# Mutating a minibinder against Cas2

The target is the archaeal CRISPR-associated endoribonuclease Cas2: MRRKYLVSYDITDQKRLGQIYKKMKGYGDALQYSVFICDLSDKEKIIMISELSHILNHSEDSVLIFDLGNSSSKYQDKIMSIGKVKKFEDRGAIII

The starting design is a 91-residue minibinder: MKKKKKKKKIQEKAVKKVKKKIEKAIKIVEEFKKNGADPDDEDVKAKLVPLIVTNTAYYDALKAAGVNKKKIEEVRKLLRKFLKLILEFQQ

In silico complex, binder last:
């Protein structure tokens, strides 16, 4: 029972931000600095939420876990395209 | 005086542009909610996912550029409103 999740967060404290980023690298791949795509079992999702909750300041921080469905969904290719641009353009393809 | 003033003007334009993008994303989610769109529909997800990714990234870029705290707070409030609407839509 594995599903994909898009995890987006805004952490106000720099120390907590670094801790959250480190944890998320163990669960998935960064699409952007504060956005991850994760392929998780139900057990892994519960463990991830517990670990993030121990780090978060629940009055100052925000985390969205957006359920993408199973890995066979056709929108996955579009998401992977966004992630590929970030991974391959690490050397400076930042728009703005 | 020209360097510092030019940088501030460029940052103000970037903040305004990012705020408009997030406001547009909020309206898109509000329309989906109003029209009773299915949050599990693949076409709906395909529309929403890029908005989550890019608007979060734009906000991070403003922070990394050293935009002042007042302007960052304005953008943060909009981003958090957007993300909260996504959560409510998917529930």
């Amino acid at each position: 029972m594995r599903r994909k999740y898009l995890v987006s967060y805004d952490i106000t404290d720099q120390k907590r931000l670094g801790q959250i980023y480190k944890k998320m690298k163990g669960y998935g791949d960064a699409l952007q600095y504060s956005v991850f795509i994760c392929d998780l079992s139900d057990k892994e999702k519960i463990i991830m939420i517990s670990e993030l909750s121990h780090i978060l300041n629940h009055s100052e921080d925000s985390v969205l876990i957006f359920d993408l469905g199973n890995s066979s969904s056709k929108y996955q290719d579009k998401i992977m395209s966004i992630g590929k641009v970030k991974k391959f353009e690490d050397r400076g393809a930042i728009i703005i | 005086m020209k360097k510092k003033k030019k940088k501030k003007k460029i940052q103000e334009k970037a903040v305004k542009k990012v705020k408009k993008k997030i406001e547009k994303a909020i309206k898109i989610v509000e329309e989906f909610k109003k029209n009773g769109a299915d949050p599990d529909d693949e076409d709906v997800k395909a529309k929403l996912v890029p908005l989550i990714v890019t608007n979060t990234a734009y906000y991070d870029a403003l922070k990394a550029a050293g935009v002042n705290k007042k302007k960052i707070e304005e953008v943060r409030k909009l981003l958090r409103k957007f993300l909260k609407l996504i959560l409510e839509f998917q529930q």

The binder lays helices 2 and 3 across the target's strands. At one end of the site, binder L48, V49, I52, V53, L83 and I86 cover a hydrophobic patch around target L6, L64 and F66. At the other, binder Y59, K63, R76 and R80 surround target D10, while binder D60 hydrogen-bonds to target S34.

All structures and binding outcomes here are computed, not measured. Each trial mutates the best design so far, called the parent, and is judged against it.

## R80K

True or false: R80K should favor binding? False; it is predicted to weaken binding.

Binder R80 forms a salt bridge with target D10, hydrogen-bonds to the backbone of D10 and E60, and rests against D61 and S62. Lysine only grazes S62. Since both are positive, arginine's reach and branched hydrogen-bond donors probably matter beyond its charge.

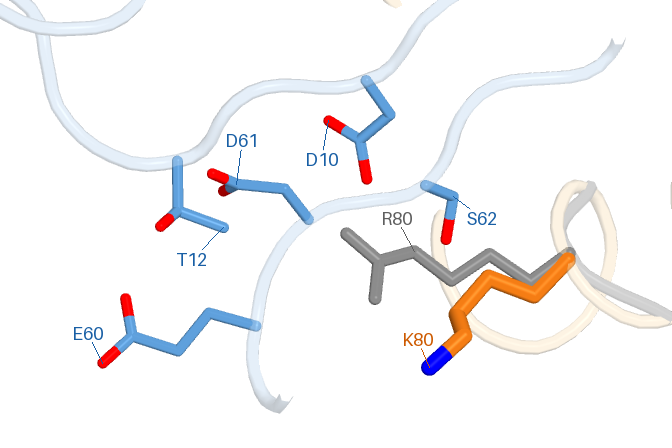
R80K near target D10, E60 and S62, with the old side chain gray, the new one orange and target residues blue. Throughout, dashed lines are the polar contacts of just the one model drawn; the description keeps to bonds found in a majority of the models.

## V53T

Does V53T give better affinity than the parent has? No, modelled affinity is poorer.

Valine sits against target L6 and Q32. Threonine still meets L6 and bonds to Q32 through its own backbone, but binder A57 loses Q32, and binder K45 loses its hydrogen bond to target L68. A hydroxyl may suit this hydrophobic edge less well than a methyl.

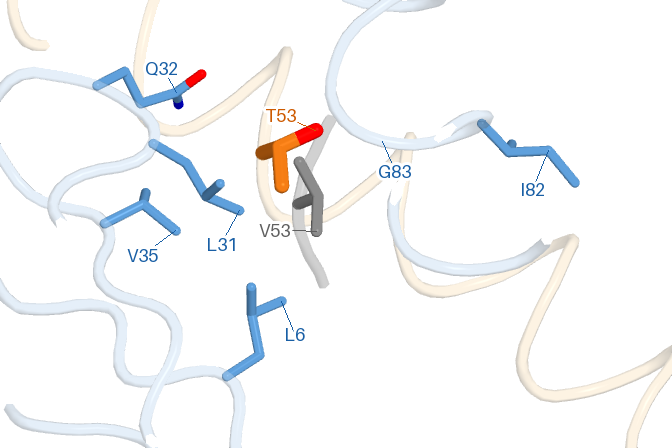
V53T beside target L6, L31 and Q32.

## I52F

Should we expect I52F to keep, gain or lose binding? It is expected to lose a great deal.

Binder I52 nestles among target L6, L64 and F66. The variant cannot be placed reliably, so its contacts are unknown. Plausibly, a rigid aromatic ring is too bulky for this space.

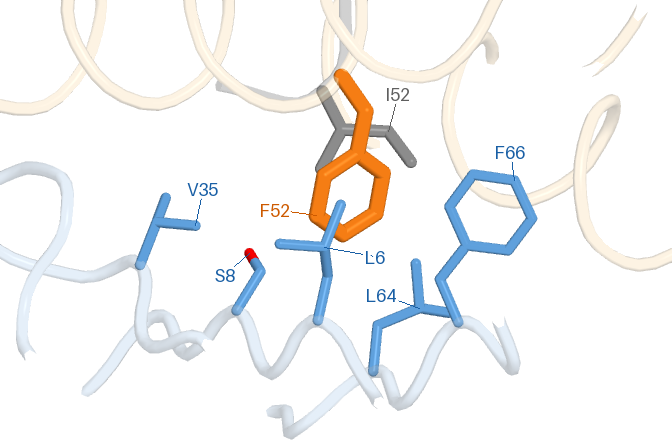
I52F with target L6, L64 and F66.

## T54K

Does T54K leave binding unchanged? No, predicted binding goes up, and this variant becomes the parent.

Threonine has no lasting target contact, whereas lysine brushes target K84. A faint contact between like charges hardly explains the gain. A salt bridge also appears between binder D43 and target K78, so the benefit may be indirect.

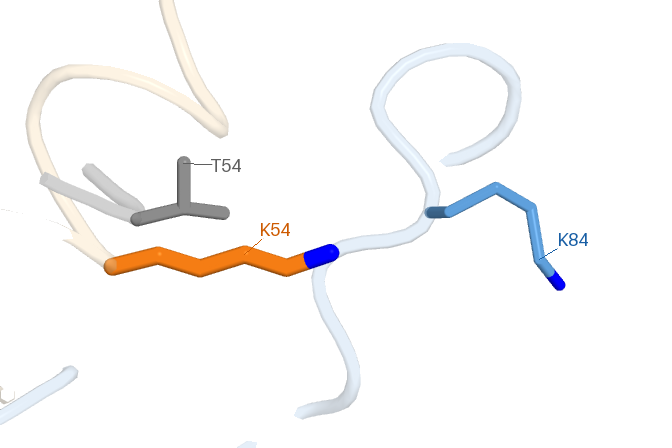
T54K beside target K84.

## D60L

Could D60L boost binding? No, it is predicted to reduce binding sharply.

Binder D60 hydrogen-bonds to target S34, in a loop. Leucine's side chain cannot make that bond, and the variant finds no dependable binding position. This suggests that the polar contact helps locate helix 2.

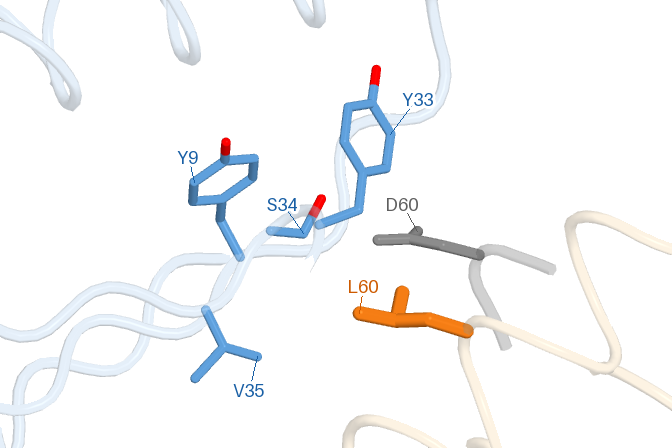
D60L with target Y33 and S34.

## P50H

What does P50H do to binding? It severely impairs computed binding.

Proline lies against target G83. Histidine meets I82 instead, and the binder shifts, parting its K45 from target L68 and its V53 from target V85. A close approach to glycine may leave too little room for the larger ring.

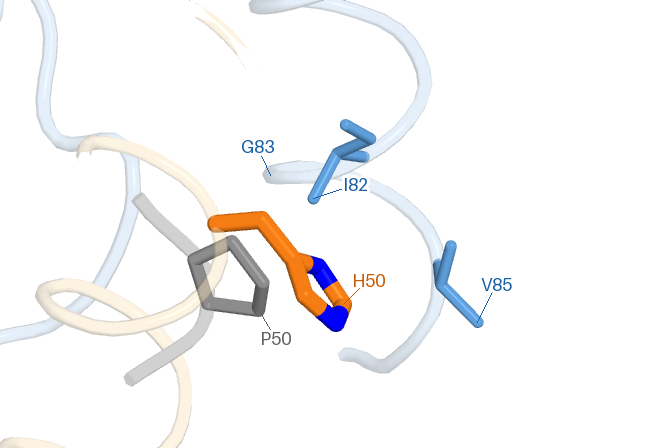
P50H near target I82, G83 and V85.

## R80A

Is it true that R80A would favor binding? No, predicted binding falls steeply.

Alanine gives up arginine's links to target D10, E60, D61 and S62 and makes no steady contact of its own. Farther away, binder V49 loses target L6. Together with the lysine result, this points to R80 as an anchor.

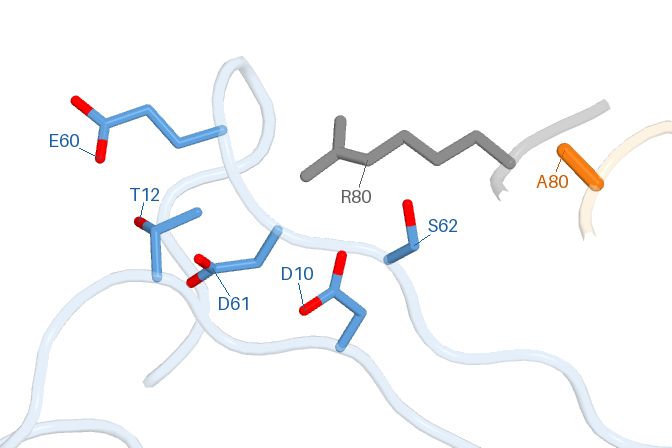
R80A near target D10, E60, D61 and S62.

## I52S, L83V and Q90F

Do I52S, L83V and Q90F together improve affinity? No, expected affinity is far poorer.

In the parent, I52 fills the hydrophobic patch, L83 skims target S8 and L64, and Q90 hydrogen-bonds to the backbone of target D67. No trustworthy arrangement emerges for the variant. Lost packing at 52 and a lost bond at 90 are plausible causes, but the mutations cannot be judged separately.

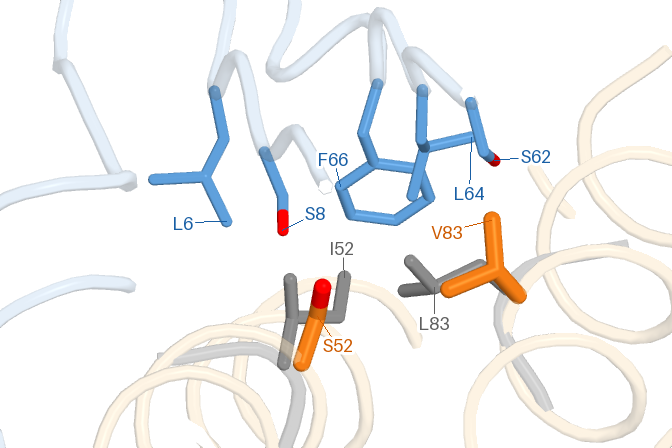
I52S and L83V near target L6, S8, L64 and F66, with the variant laid onto the parent's pose.

## D60S, L87I and Q90E

Would a variant with D60S, L87I and Q90E keep, gain or lose binding? It is predicted to lose heavily.

Serine bonds to the backbone of target Y33, where aspartate held S34. Position 87 trades a light touch on target L64 for packing against F66, and glutamate loses glutamine's hold on target F66 and D67. The whole binder moves, and no single mutation can take the blame.

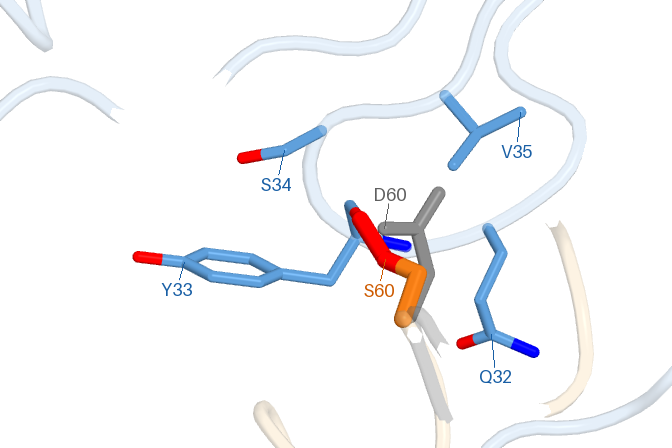
D60S near target Y33 and S34, with the parent laid onto the new pose.

## A46D

Is binding the same after A46D? No, modelled binding goes down.

Alanine only just reaches target K78 and I82. Aspartate forms a salt bridge with K78 and contacts Y75. However, binder D43 loses its own bridge to K78, and binder L48 leaves target F66. The new bridge seems to replace an existing one at some cost in packing.

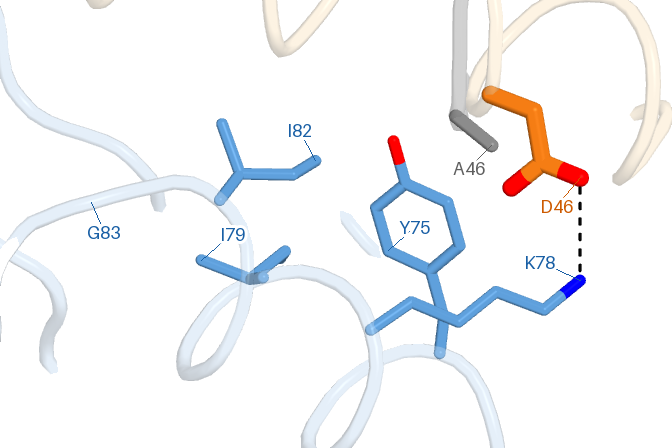
A46D beside target Y75, K78 and I82.

## E42D

Could E42D strengthen binding? No, predicted binding stays about level, and the parent is retained.

The shorter acid drops a hydrogen bond to target S73 but still leans on Y75. That peripheral bond apparently contributes little.

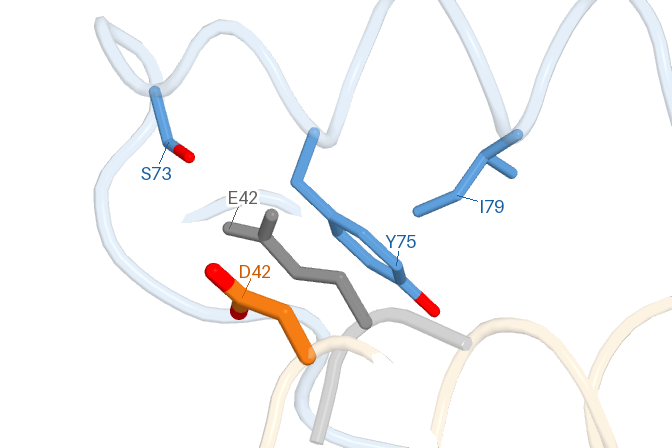
E42D near target S73 and Y75.

## K54L

How does K54L affect binding? It impairs computed binding.

Leucine replaces lysine's glancing contact with target K84 by packing against I82 and V85. Meanwhile, binder V53 loses V85, and the bridge from binder D43 to target K78 disappears. Those losses may outweigh the added hydrophobic contact.

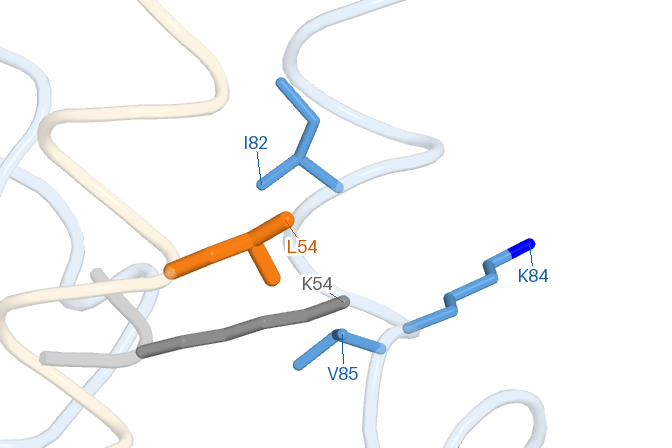
K54L beside target I82, K84 and V85.

## V49A, V53I and L83Y

True or false: combining V49A, V53I and L83Y should favor binding? True; predicted binding improves, and all three mutations join K54 in the new parent.

A49 gives up target L6 and F66 but keeps I79. I53 holds target L6 and reaches L31 in place of V85. Where L83 had only a faint touch, Y83 packs against target S8, Y9 and L64 and hydrogen-bonds to S8, which binder T56 releases. Binder K45 also gains a salt bridge to target D67.

Tyrosine's ring and hydroxyl seem suited to this partly polar surface, though the credit belongs to the set. The bridge from binder D43 to target K78 vanishes here too, so it appears dispensable.

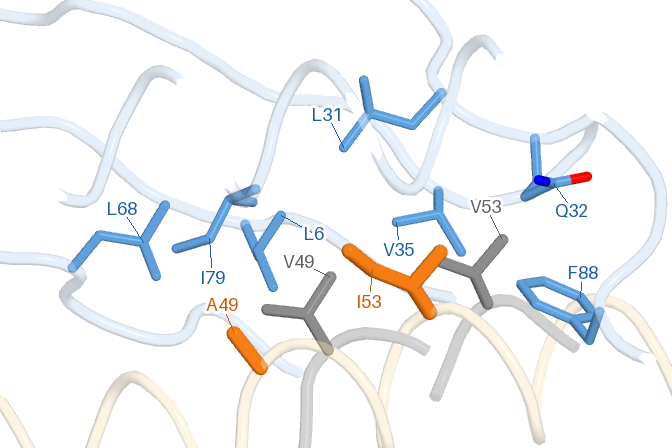
V53I and V49A near target L6, L31 and I79.

## D60A

Does D60A offer better affinity than the parent? No, predicted affinity is poorer.

Aspartate hydrogen-bonds to both the side chain and backbone of target S34. Alanine merely rests on Y33, and binder I53 loses target L31. A small nonpolar contact seems a poor substitute for those bonds.

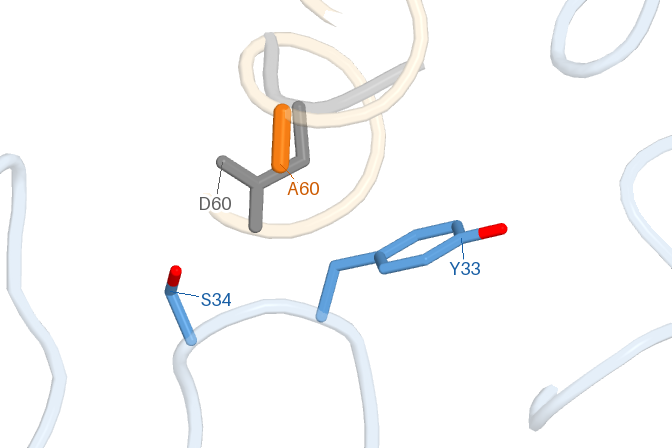
D60A beside target Y33 and S34.

## R76Y

Is R76Y likely to keep, gain or lose binding? The prediction is a large loss.

Binder R76 forms a salt bridge with target D10. Tyrosine lies against D10 and T12 and hydrogen-bonds to the backbone of E60, but carries no charge. In this acidic region, positive charge probably counts for more than the added contact.

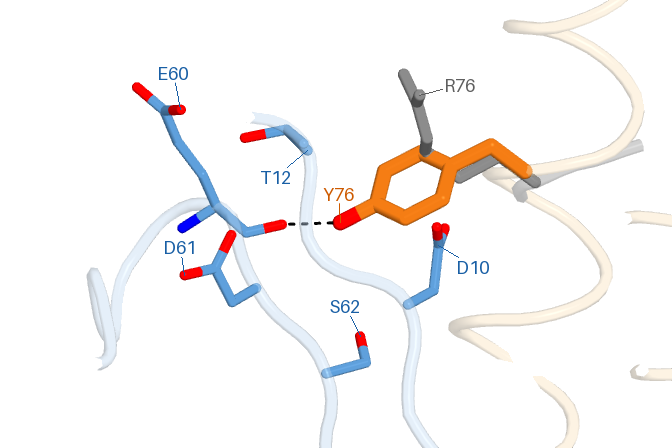
R76Y near target D10, T12 and E60.

## V18L, K54Y and Q90M

Do V18L, K54Y and Q90M leave binding unchanged? No, computed binding drops a long way.

Position 18, on helix 1, has no steady target contact before or after. Y54 packs against target I82 and K86, where lysine only grazed I82. M90 meets target F66, as glutamine does in the parent. These contacts do not explain the loss or single out a mutation.

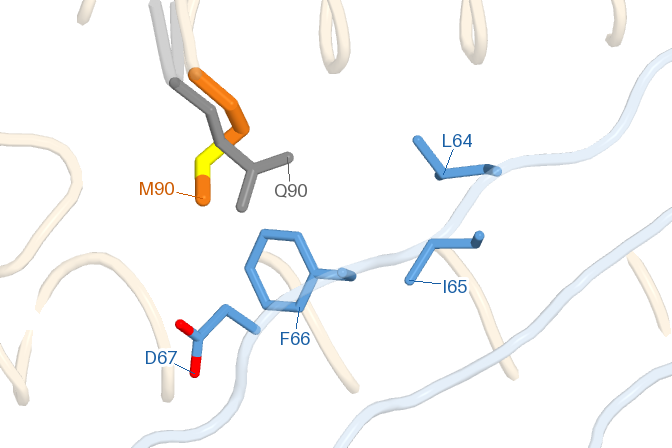
Q90M beside target F66 and D67.

## L87A

Could L87A boost binding? Yes, it is predicted to, and the variant becomes the parent.

Leucine scarcely reaches target L64. With alanine, the binder shifts and position 87 settles against target A93 and I95. Binder Q90 regains its bond to the backbone of target D67, while binder A49 and P50 release target I79 and I82. The smaller side chain may let helix 3 sit closer to the target's C-terminal tail.

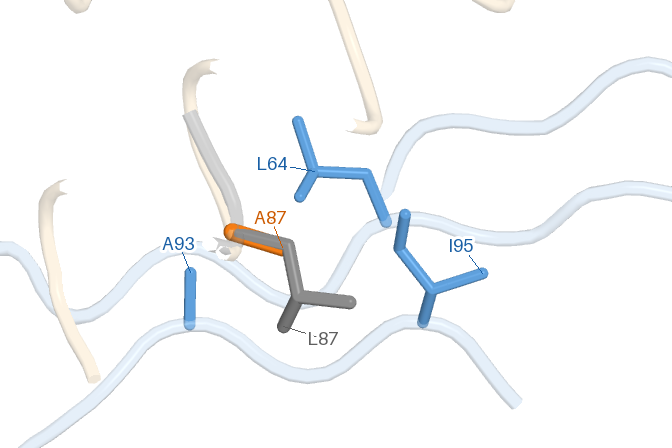
L87A near target L64, A93 and I95, with the previous parent laid onto the new pose.

## D60N

What does D60N do to binding? It impairs modelled binding, so D60 stays.

Asparagine exchanges the bonds to target S34 for contact with Y33 and a bond to its backbone. The binder shifts, and its R80 loses the hydrogen bond to target D10's backbone. Since size hardly changes, aspartate's charged, hydrogen-bond-accepting carboxylate is probably what suits S34.

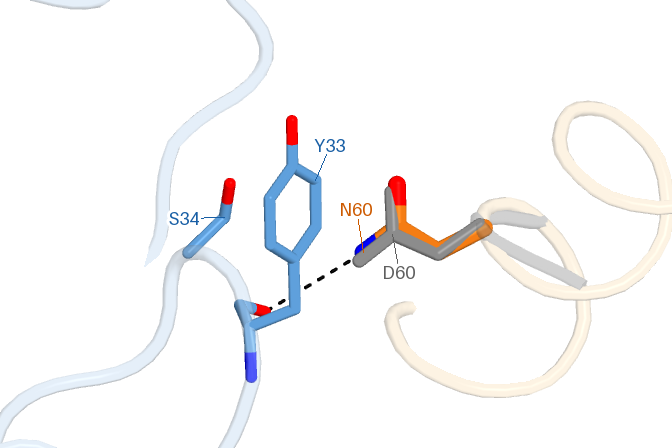
D60N near target Y33 and S34, with the parent laid onto the new pose.

## The design with V49A, V53I, T54K, L83Y and L87A

The best design overall is predicted to bind far better than the start, with a confidently modelled interface: MKKKKKKKKIQEKAVKKVKKKIEKAIKIVEEFKKNGADPDDEDVKAKLAPLIIKNTAYYDALKAAGVNKKKIEEVRKLLRKFYKLIAEFQQ

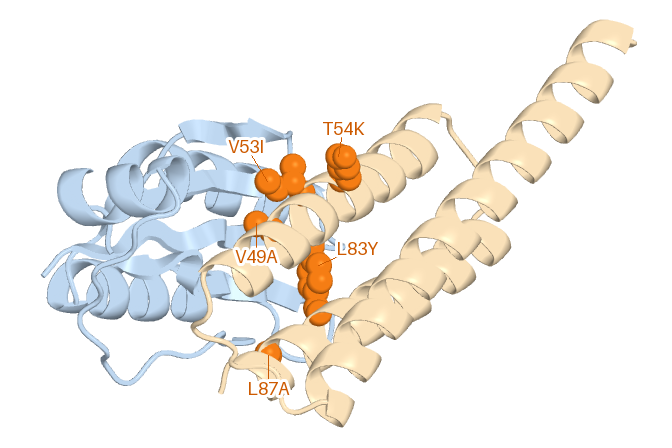
The whole final complex, with the target pale blue, the binder pale orange and side chains that differ from the start as orange spheres.

## What does this target want from a binder?

The predictions favor positive charge around target D10, especially arginine at binder positions 76 and 80; even lysine falls short at 80. Binder Y59 and K63 also contact D10 but remain untested. Facing target S34, aspartate at 60 is favored over leucine, alanine and asparagine.

Over target L6, L64 and F66, the predictions favor aliphatic side chains: isoleucine rather than phenylalanine at binder 52, and valine or isoleucine rather than threonine at 53. Binder Y83, bonded to target S8, is favored in combination with A49 and I53. Alanine suits position 87 beside the target's tail, and Q90 reaches the target backbone nearby, though it is never tested alone. Lysine is preferred at 54 for unclear reasons.

The predictions argue against histidine at binder 50, aspartate at 46 and leucine at 54. Each makes a new local contact while disturbing others, so a mutation is best judged across the whole interface.